# Substitutions in a minibinder against Paracoccus sanguinis PqqD

Target, pyrroloquinoline quinone biosynthesis protein D (PqqD): MSAALTDDGRATAGRADPSTASPAQAQPPAAGPGMGVTDRPVLPRGVRLHDDRVRGTKVLLGPETALMLDEIGAAIIAEIDGRRDVAEIGAALAGRYGADLDEVLPDIVEFLADMAGRRLVDQA

Starting minibinder, 63 residues: PNDLTLRYYDGGKEYTLSKEIVEAFKKWRRGEITAEELLEAAKSESEEAFVLIDLLIAYYREQ

Structure prediction before any mutation:
Amino acid sequence: MSAALTDDGRATAGRADPSTASPAQAQPPAAGPGMGVTDRPVLPRGVRLHDDRVRGTKVLLGPETALMLDEIGAAIIAEIDGRRDVAEIGAALAGRYGADLDEVLPDIVEFLADMAGRRLVDQA
Amino acid sequence: PNDLTLRYYDGGKEYTLSKEIVEAFKKWRRGEITAEELLEAAKSESEEAFVLIDLLIAYYREQ
Repeated sequence: MSAALTDDGRATAGRADPSTASPAQAQPPAAGPGMGVTDRPVLPRGVRLHDDRVRGTKVLLGPETALMLDEIGAAIIAEIDGRRDVAEIGAALAGRYGADLDEVLPDIVEFLADMAGRRLVDQA
Repeated sequence: PNDLTLRYYDGGKEYTLSKEIVEAFKKWRRGEITAEELLEAAKSESEEAFVLIDLLIAYYREQ
């Protein structure tokens, strides 16, 4: 996670980087709670996946922010049910799209970790 | 929170509403102006402001 500076392994924090502070809009969010394959994602209270039919997009929508999603991001969010962990969600998506789980799971983890850092996904 | 933001995941673009539109949004939330008045103000500022405000109106009407 947050690697000590004693070892130069940037790899530790496997996930969104904690480097921080600065103009809020331009800054990546501070390191949030992370998201690993055994965590169970959930949408925070007040955050929902919104189908914007006027613009033909899916939007992760909260009280102060809207995040326009691409098709893959929307599919990942749509699988969130607060019960399955990330590995289970990944398996379901891999099966649905005929994809190799080992190839897609890292991307799903990265996406969900990013959403967690933005406080748009929590763990149950 | 003072900021209302619209982001695009794939491009990293971000738009934050001006303070003027944020205040108009708060007036709408308090019932002091109509959604039509708020949307007009947002559209005068930018297309992104209009999009975000349109989405937020839908969000709060659903609650």

The site centred on the target's strands from Arg48 to Met68, including the Gly62–Glu64 loop. The binder's first strand paired with the backbone of target Ala66 and Met68, while its third helix lay across the neighbouring surface. All structures and outcomes here were computed, and none was tested experimentally.

## L6Y, Y59M and Y60F

Predicted binding, given L6Y, Y59M and Y60F, dropped sharply. Binder Tyr59 and Tyr60 had hydrogen-bonded to the backbone of target Gly46 and Pro63, respectively, and Leu6 had rested on target Ala66 and Met68. Neither methionine nor phenylalanine has a hydroxyl, but the mutant could not be placed reliably, so the cause remained open.

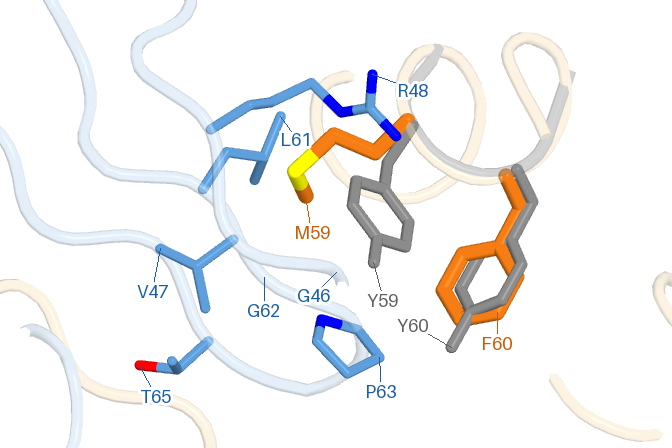
Y59M and Y60F overlaid on the earlier pose near target Gly46 and Pro63, with old side chains gray, new ones orange and target residues blue. Here and below, any dashes link polar atoms that lie close in one sampled model; some don't hold up in repeat predictions, and the text doesn't count them.

## P1R and Y59I

There was reason to expect that P1R and Y59I made binding much weaker. Binder Pro1 had touched target Glu64, and the Tyr59 ring had covered target Gly46 and Leu61–Pro63. No dependable complex emerged; branched isoleucine may have been a poor replacement for a flat ring.

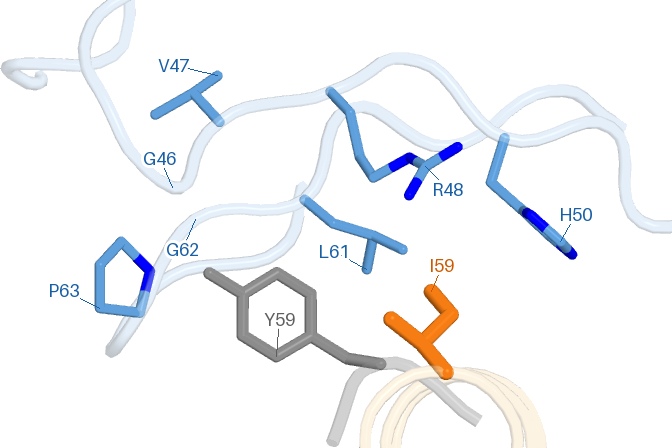
Y59I beside target Gly46, Leu61 and Pro63.

## D3A, Y9D and Y59F

The binder bearing D3A, Y9D and Y59F was predicted to perform like the working design. Binder position 3 still only grazed target Glu64. Asp9 lost the packing against target Phe111 and Met115 but kept the backbone bond to Met68, and bonded to the backbone of Asp70 despite their like charges. Phe59 preserved the tyrosine's packing and also contacted target Arg48, suggesting that the ring mattered more than its hydroxyl.

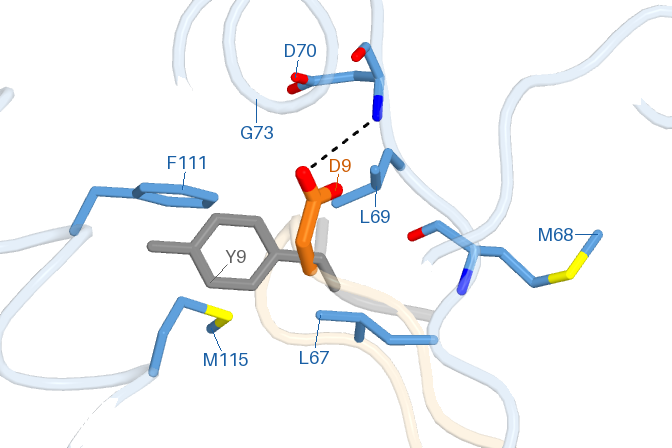
Y9D among target Leu67, Met68, Asp70, Phe111 and Met115.

## L52V and Q63L

With L52V and Q63L, modelled binding fell steeply. Binder position 52 lost its faint contact with target Ala66, and the terminal position 63 still just brushed Arg48. Elsewhere, binder Pro1 left target Glu64, and Thr5 lost a bond to Thr65. These small changes did not readily explain so large a decline.

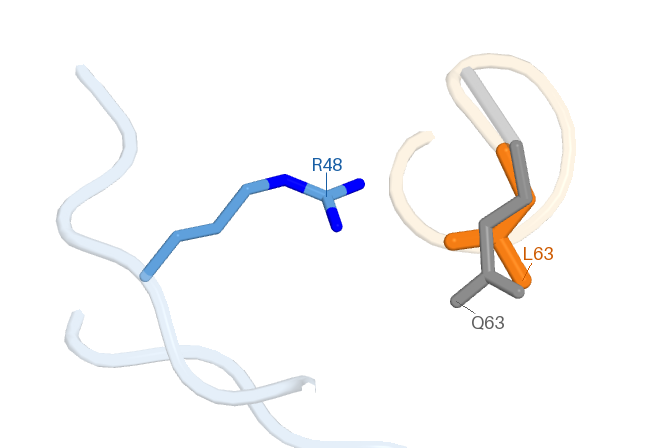
Q63L next to target Arg48.

## P1Y, R7W and Y59Q

P1Y, R7W and Y59Q were expected to weaken binding greatly. Binder Tyr1 made only glancing contact with target Glu64. Trp7 kept the strand pairing and packed against target Leu67 and Arg118, removing a like-charge pairing with the latter. Gln59 retained the bond to target Gly46 but packed only on Leu61, again hinting that the ring was the valuable part.

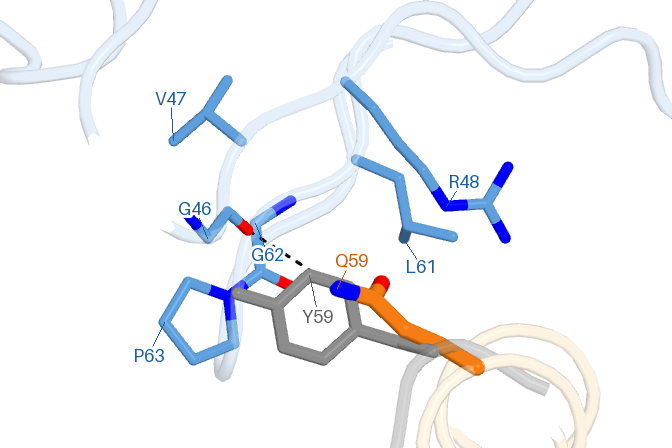
Y59Q near target Gly46, Leu61 and Pro63.

## R7P, L55F and Q63M

The mutant carrying R7P, L55F and Q63M fell far short of the working design in the prediction, and its position was uncertain. Binder Arg7 had paired with target Ala66 and Met68, Leu55 had packed on Asp52 and Val59, and Gln63 had skimmed Arg48. Proline lacks a backbone NH and plausibly broke the pairing, so little could be concluded about Phe55 or Met63.

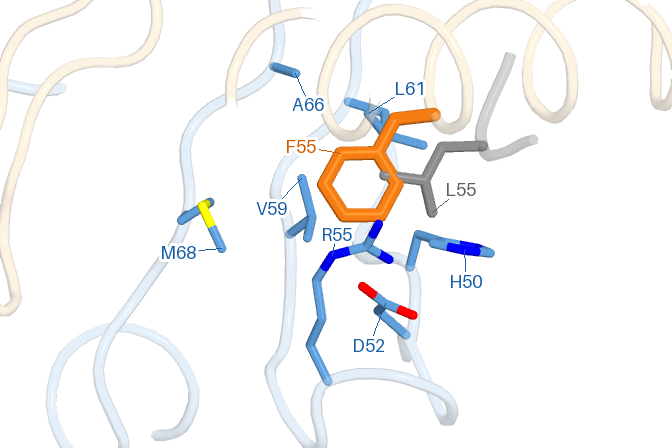
L55F facing target Asp52, Val59 and Leu61.

## R7A, L56H and Y59V

Computed binding, given R7A, L56H and Y59V, declined markedly. Binder Ala7 kept the backbone bonds, and His56, like the leucine, hardly touched the target loop. Val59 packed on target His50 and Leu61 but no longer reached Gly46, Gly62 or Pro63. Binder Thr5 also lost its bonds to target Thr65, so the damage may have been shared.

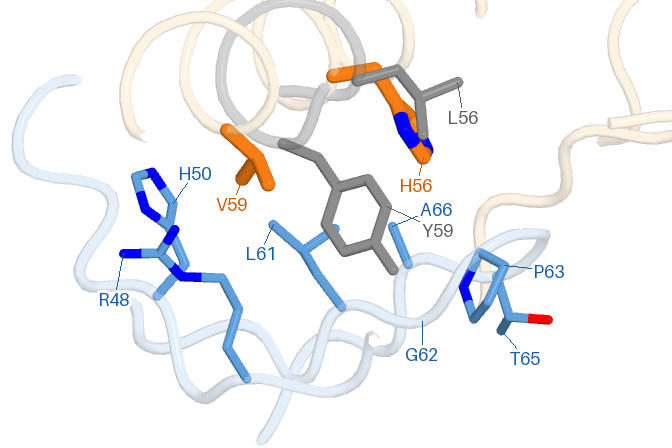
Y59V and L56H near target His50, Leu61 and Pro63.

## V22T and V51I

There was reason to expect stronger binding from V22T and V51I. Binder position 22, in the first helix, made no lasting target contact before or after. Ile51 lay against target Arg55 as valine had, and its extra carbon may have covered more of the arginine's aliphatic stem. Binder Asn2 also took over from Pro1 at target Glu64, adding a hydrogen bond. Both substitutions entered the working design.

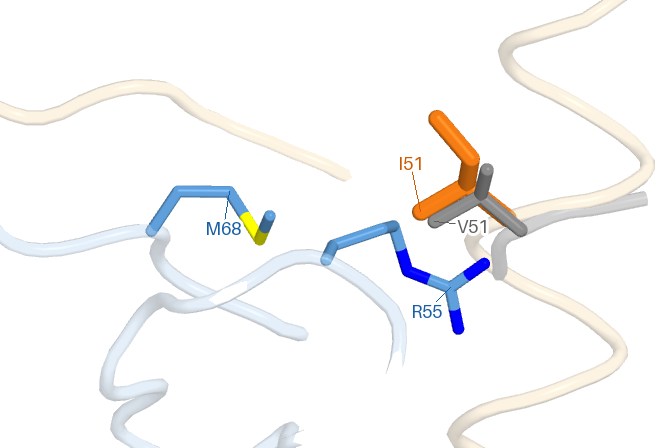
V51I with target Arg55 and Met68.

## T5V, Y8L and L55Y

The binder bearing T5V, Y8L and L55Y was predicted to outperform the working design. Binder Tyr55 extended the leucine's packing on target Asp52, Val59 and Leu61 to His50 and Ala66, and hydrogen-bonded to Asp52. A ring with a polar tip seemed well matched to this partly hydrophobic, partly charged patch.

The strand pairing also shifted. Binder Val5 gave up the threonine's hydrogen bonds, Arg7 now paired with target Glu64 and Ala66, and Tyr9 paired with Ala66 and Met68. Leu8 packed on Ala66 as well as Met68, while Asn2 released Glu64. No substitution could be credited alone, and all three were carried forward.

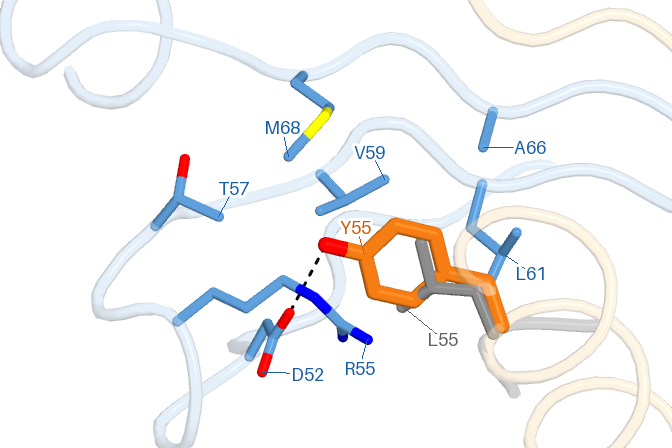
L55Y among target Asp52, Val59, Leu61 and Ala66.

## Y9I and D54E

Predicted binding stayed about level with Y9I and D54E. Binder Ile9 kept the backbone bonds and the packing on target Leu67 and Arg118, though not Thr65. Glu54 preserved the salt bridge to target Arg55, and binder Glu14 gained one to Arg118. The main interactions apparently tolerated these exchanges, but the working design was left unchanged.

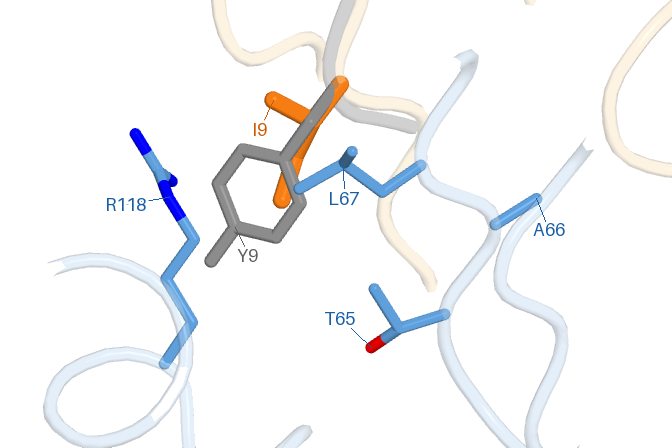
Y9I near target Leu67 and Arg118, with the old binder overlaid on the new pose.

## R7Y, L56F and A58L

R7Y, L56F and A58L were expected to make binding weaker. Binder Tyr7 packed on target Thr65, Leu67 and Arg118, Phe56 spread from Glu64 across Pro63–Ala66, and Leu58 reached His50. However, the pose moved, with position 7 pairing with target Ala66 and Met68 as it had at the start. The added bulk may have displaced a better strand alignment.

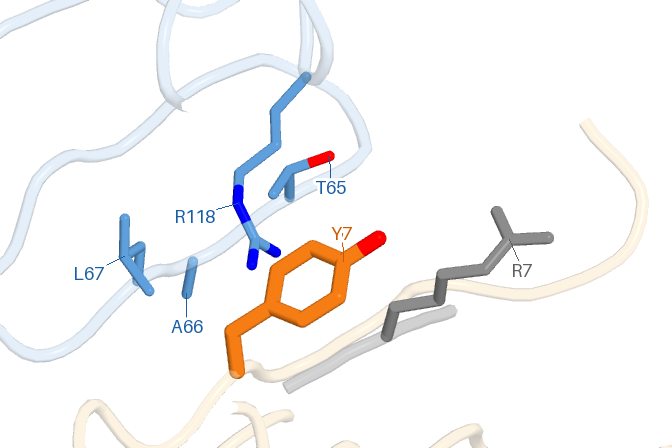
R7Y near target Thr65, Leu67 and Arg118, with the old binder superposed on the new pose.

## Y9K and L52M

The mutant with Y9K and L52M was predicted to underperform the working design by a wide margin. Binder Lys9 lost the tyrosine's packing and its backbone bonds to target Ala66 and Met68, while Met52 scarcely touched Ala66, where leucine had packed. Binder Arg7 also lost its bond to target Glu64, suggesting that the paired strand had loosened.

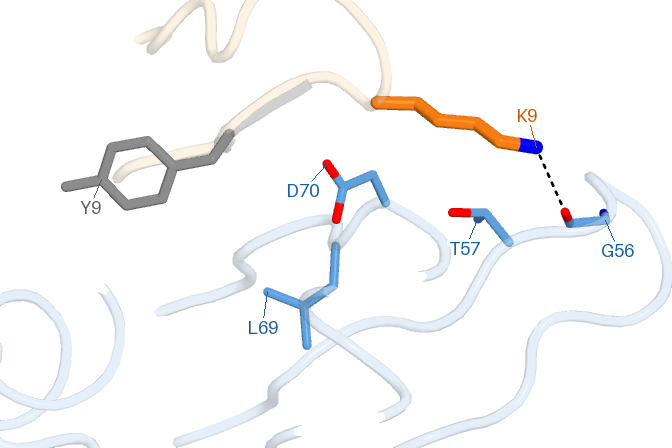
Y9K near target Thr57, Leu69 and Asp70, with the old binder overlaid on the new pose.

## D54L and Y55A

Modelled binding, given D54L and Y55A, dropped steeply, and no trustworthy pose was found. Leucine could not replace the salt bridge from binder Asp54 to target Arg55, and alanine was too small to cover the Tyr55 patch. Either loss could have been responsible.

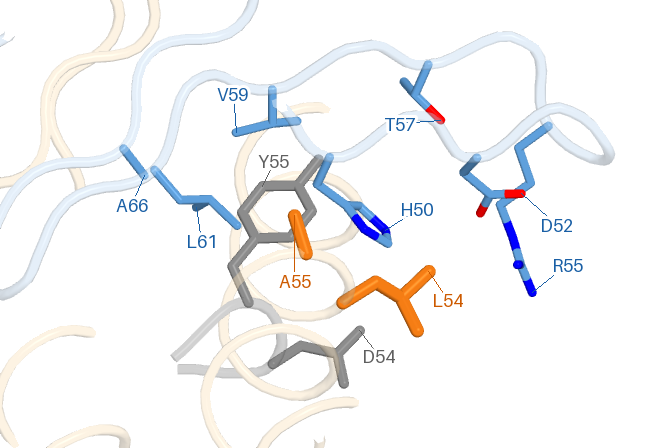
Y55A and D54L by target Asp52, Arg55 and Val59.

## D10K, F25L and Y55Q

There was reason to expect far weaker binding from D10K, F25L and Y55Q. Binder Asp10 had packed on target Met68, and Phe25 had lightly touched Pro63. Glutamine can hydrogen-bond but lacks the broad face of Tyr55, a possible explanation that the uncertain pose could not confirm.

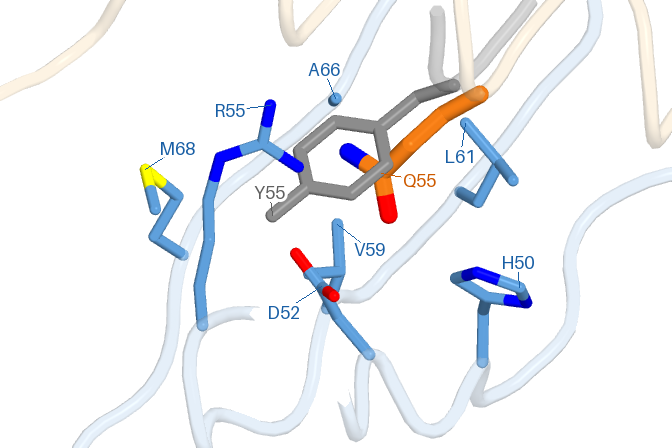
Y55Q overlaid on the earlier pose near target Asp52, Val59 and Leu61.

## L4R, L6E and F25W

The binder bearing L4R, L6E and F25W fared far worse than the working design in the prediction. Binder Arg4 still packed on target Glu64, but Glu6 lost the leucine's contact there, perhaps through charge repulsion, and Trp25 made no stable target contact. The pose shifted, breaking backbone bonds from binder Arg7 to target Glu64 and from Tyr9 to Met68.

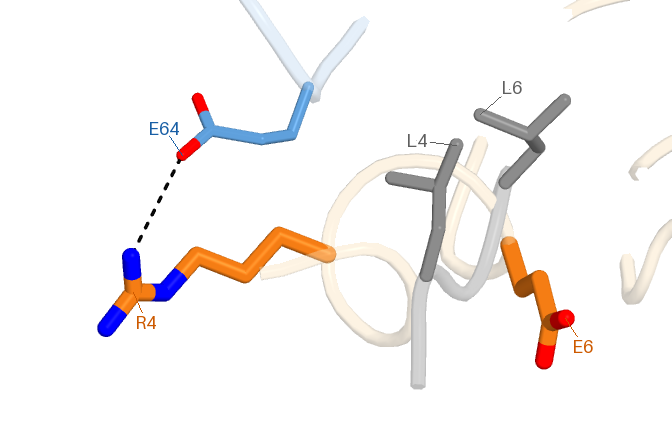
L4R and L6E near target Glu64, with the old binder superposed on the new pose.

## Y55A and Y60R

Computed binding fell sharply with Y55A and Y60R, and the binder could not be positioned with confidence. Alanine again removed the ring at binder position 55, while flexible, charged arginine replaced a tyrosine that had packed on target Pro63 and bonded to its backbone. Their separate effects were unresolved.

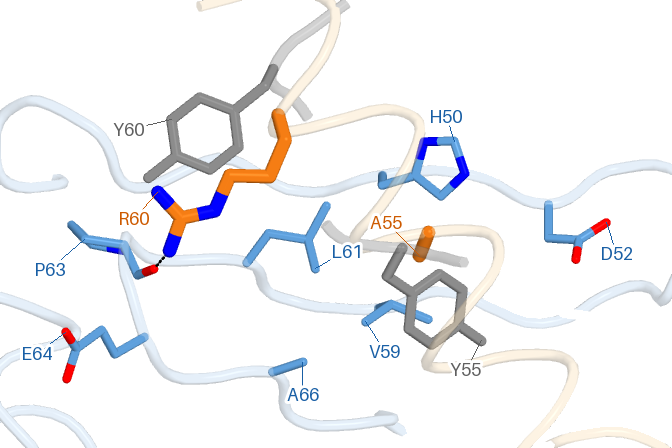
Y55A and Y60R near target Asp52, Val59 and Pro63.

## The resulting design

The best design combined T5V, Y8L, V22T, V51I and L55Y. It was predicted to bind far better than the starting binder, with a confidently modelled interface.

Final sequence: PNDLVLRLYDGGKEYTLSKEITEAFKKWRRGEITAEELLEAAKSESEEAFILIDYLIAYYREQ

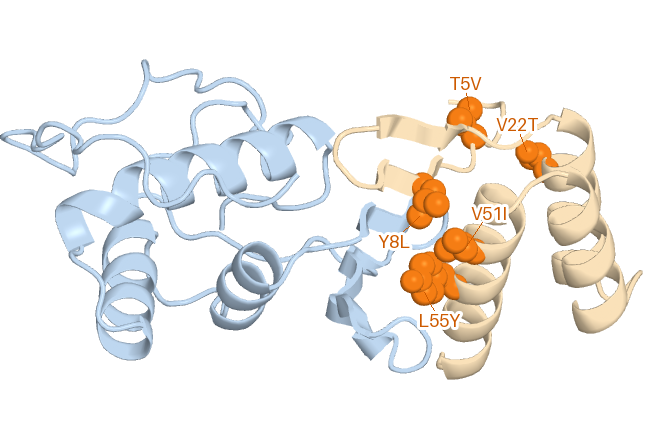
The final complex, with the target pale blue, the binder pale orange and side chains that differ from the start as orange spheres.

## What the target wants

The predictions favored a binder strand paired through positions 7 and 9 with the backbone of target Glu64, Ala66 and Met68. Leucines at 6 and 8 packed alongside, and tyrosine or isoleucine served at 9.

On the third helix, they favored tyrosine at 55 for the patch around target Asp52, Val59 and Leu61, and an aromatic ring at 59 against Gly46 and Leu61–Pro63. Binder Tyr60 held target Pro63, Ile51 and an acidic residue at 54 met Arg55, and Glu62 paired with Arg48.

Mutants fared poorly when they lost the rings at 55 or 59, changed Tyr60 or Leu52, or placed glutamate at 6, proline at 7 or lysine at 9. Every substitution came with others, so these preferences remain inferences.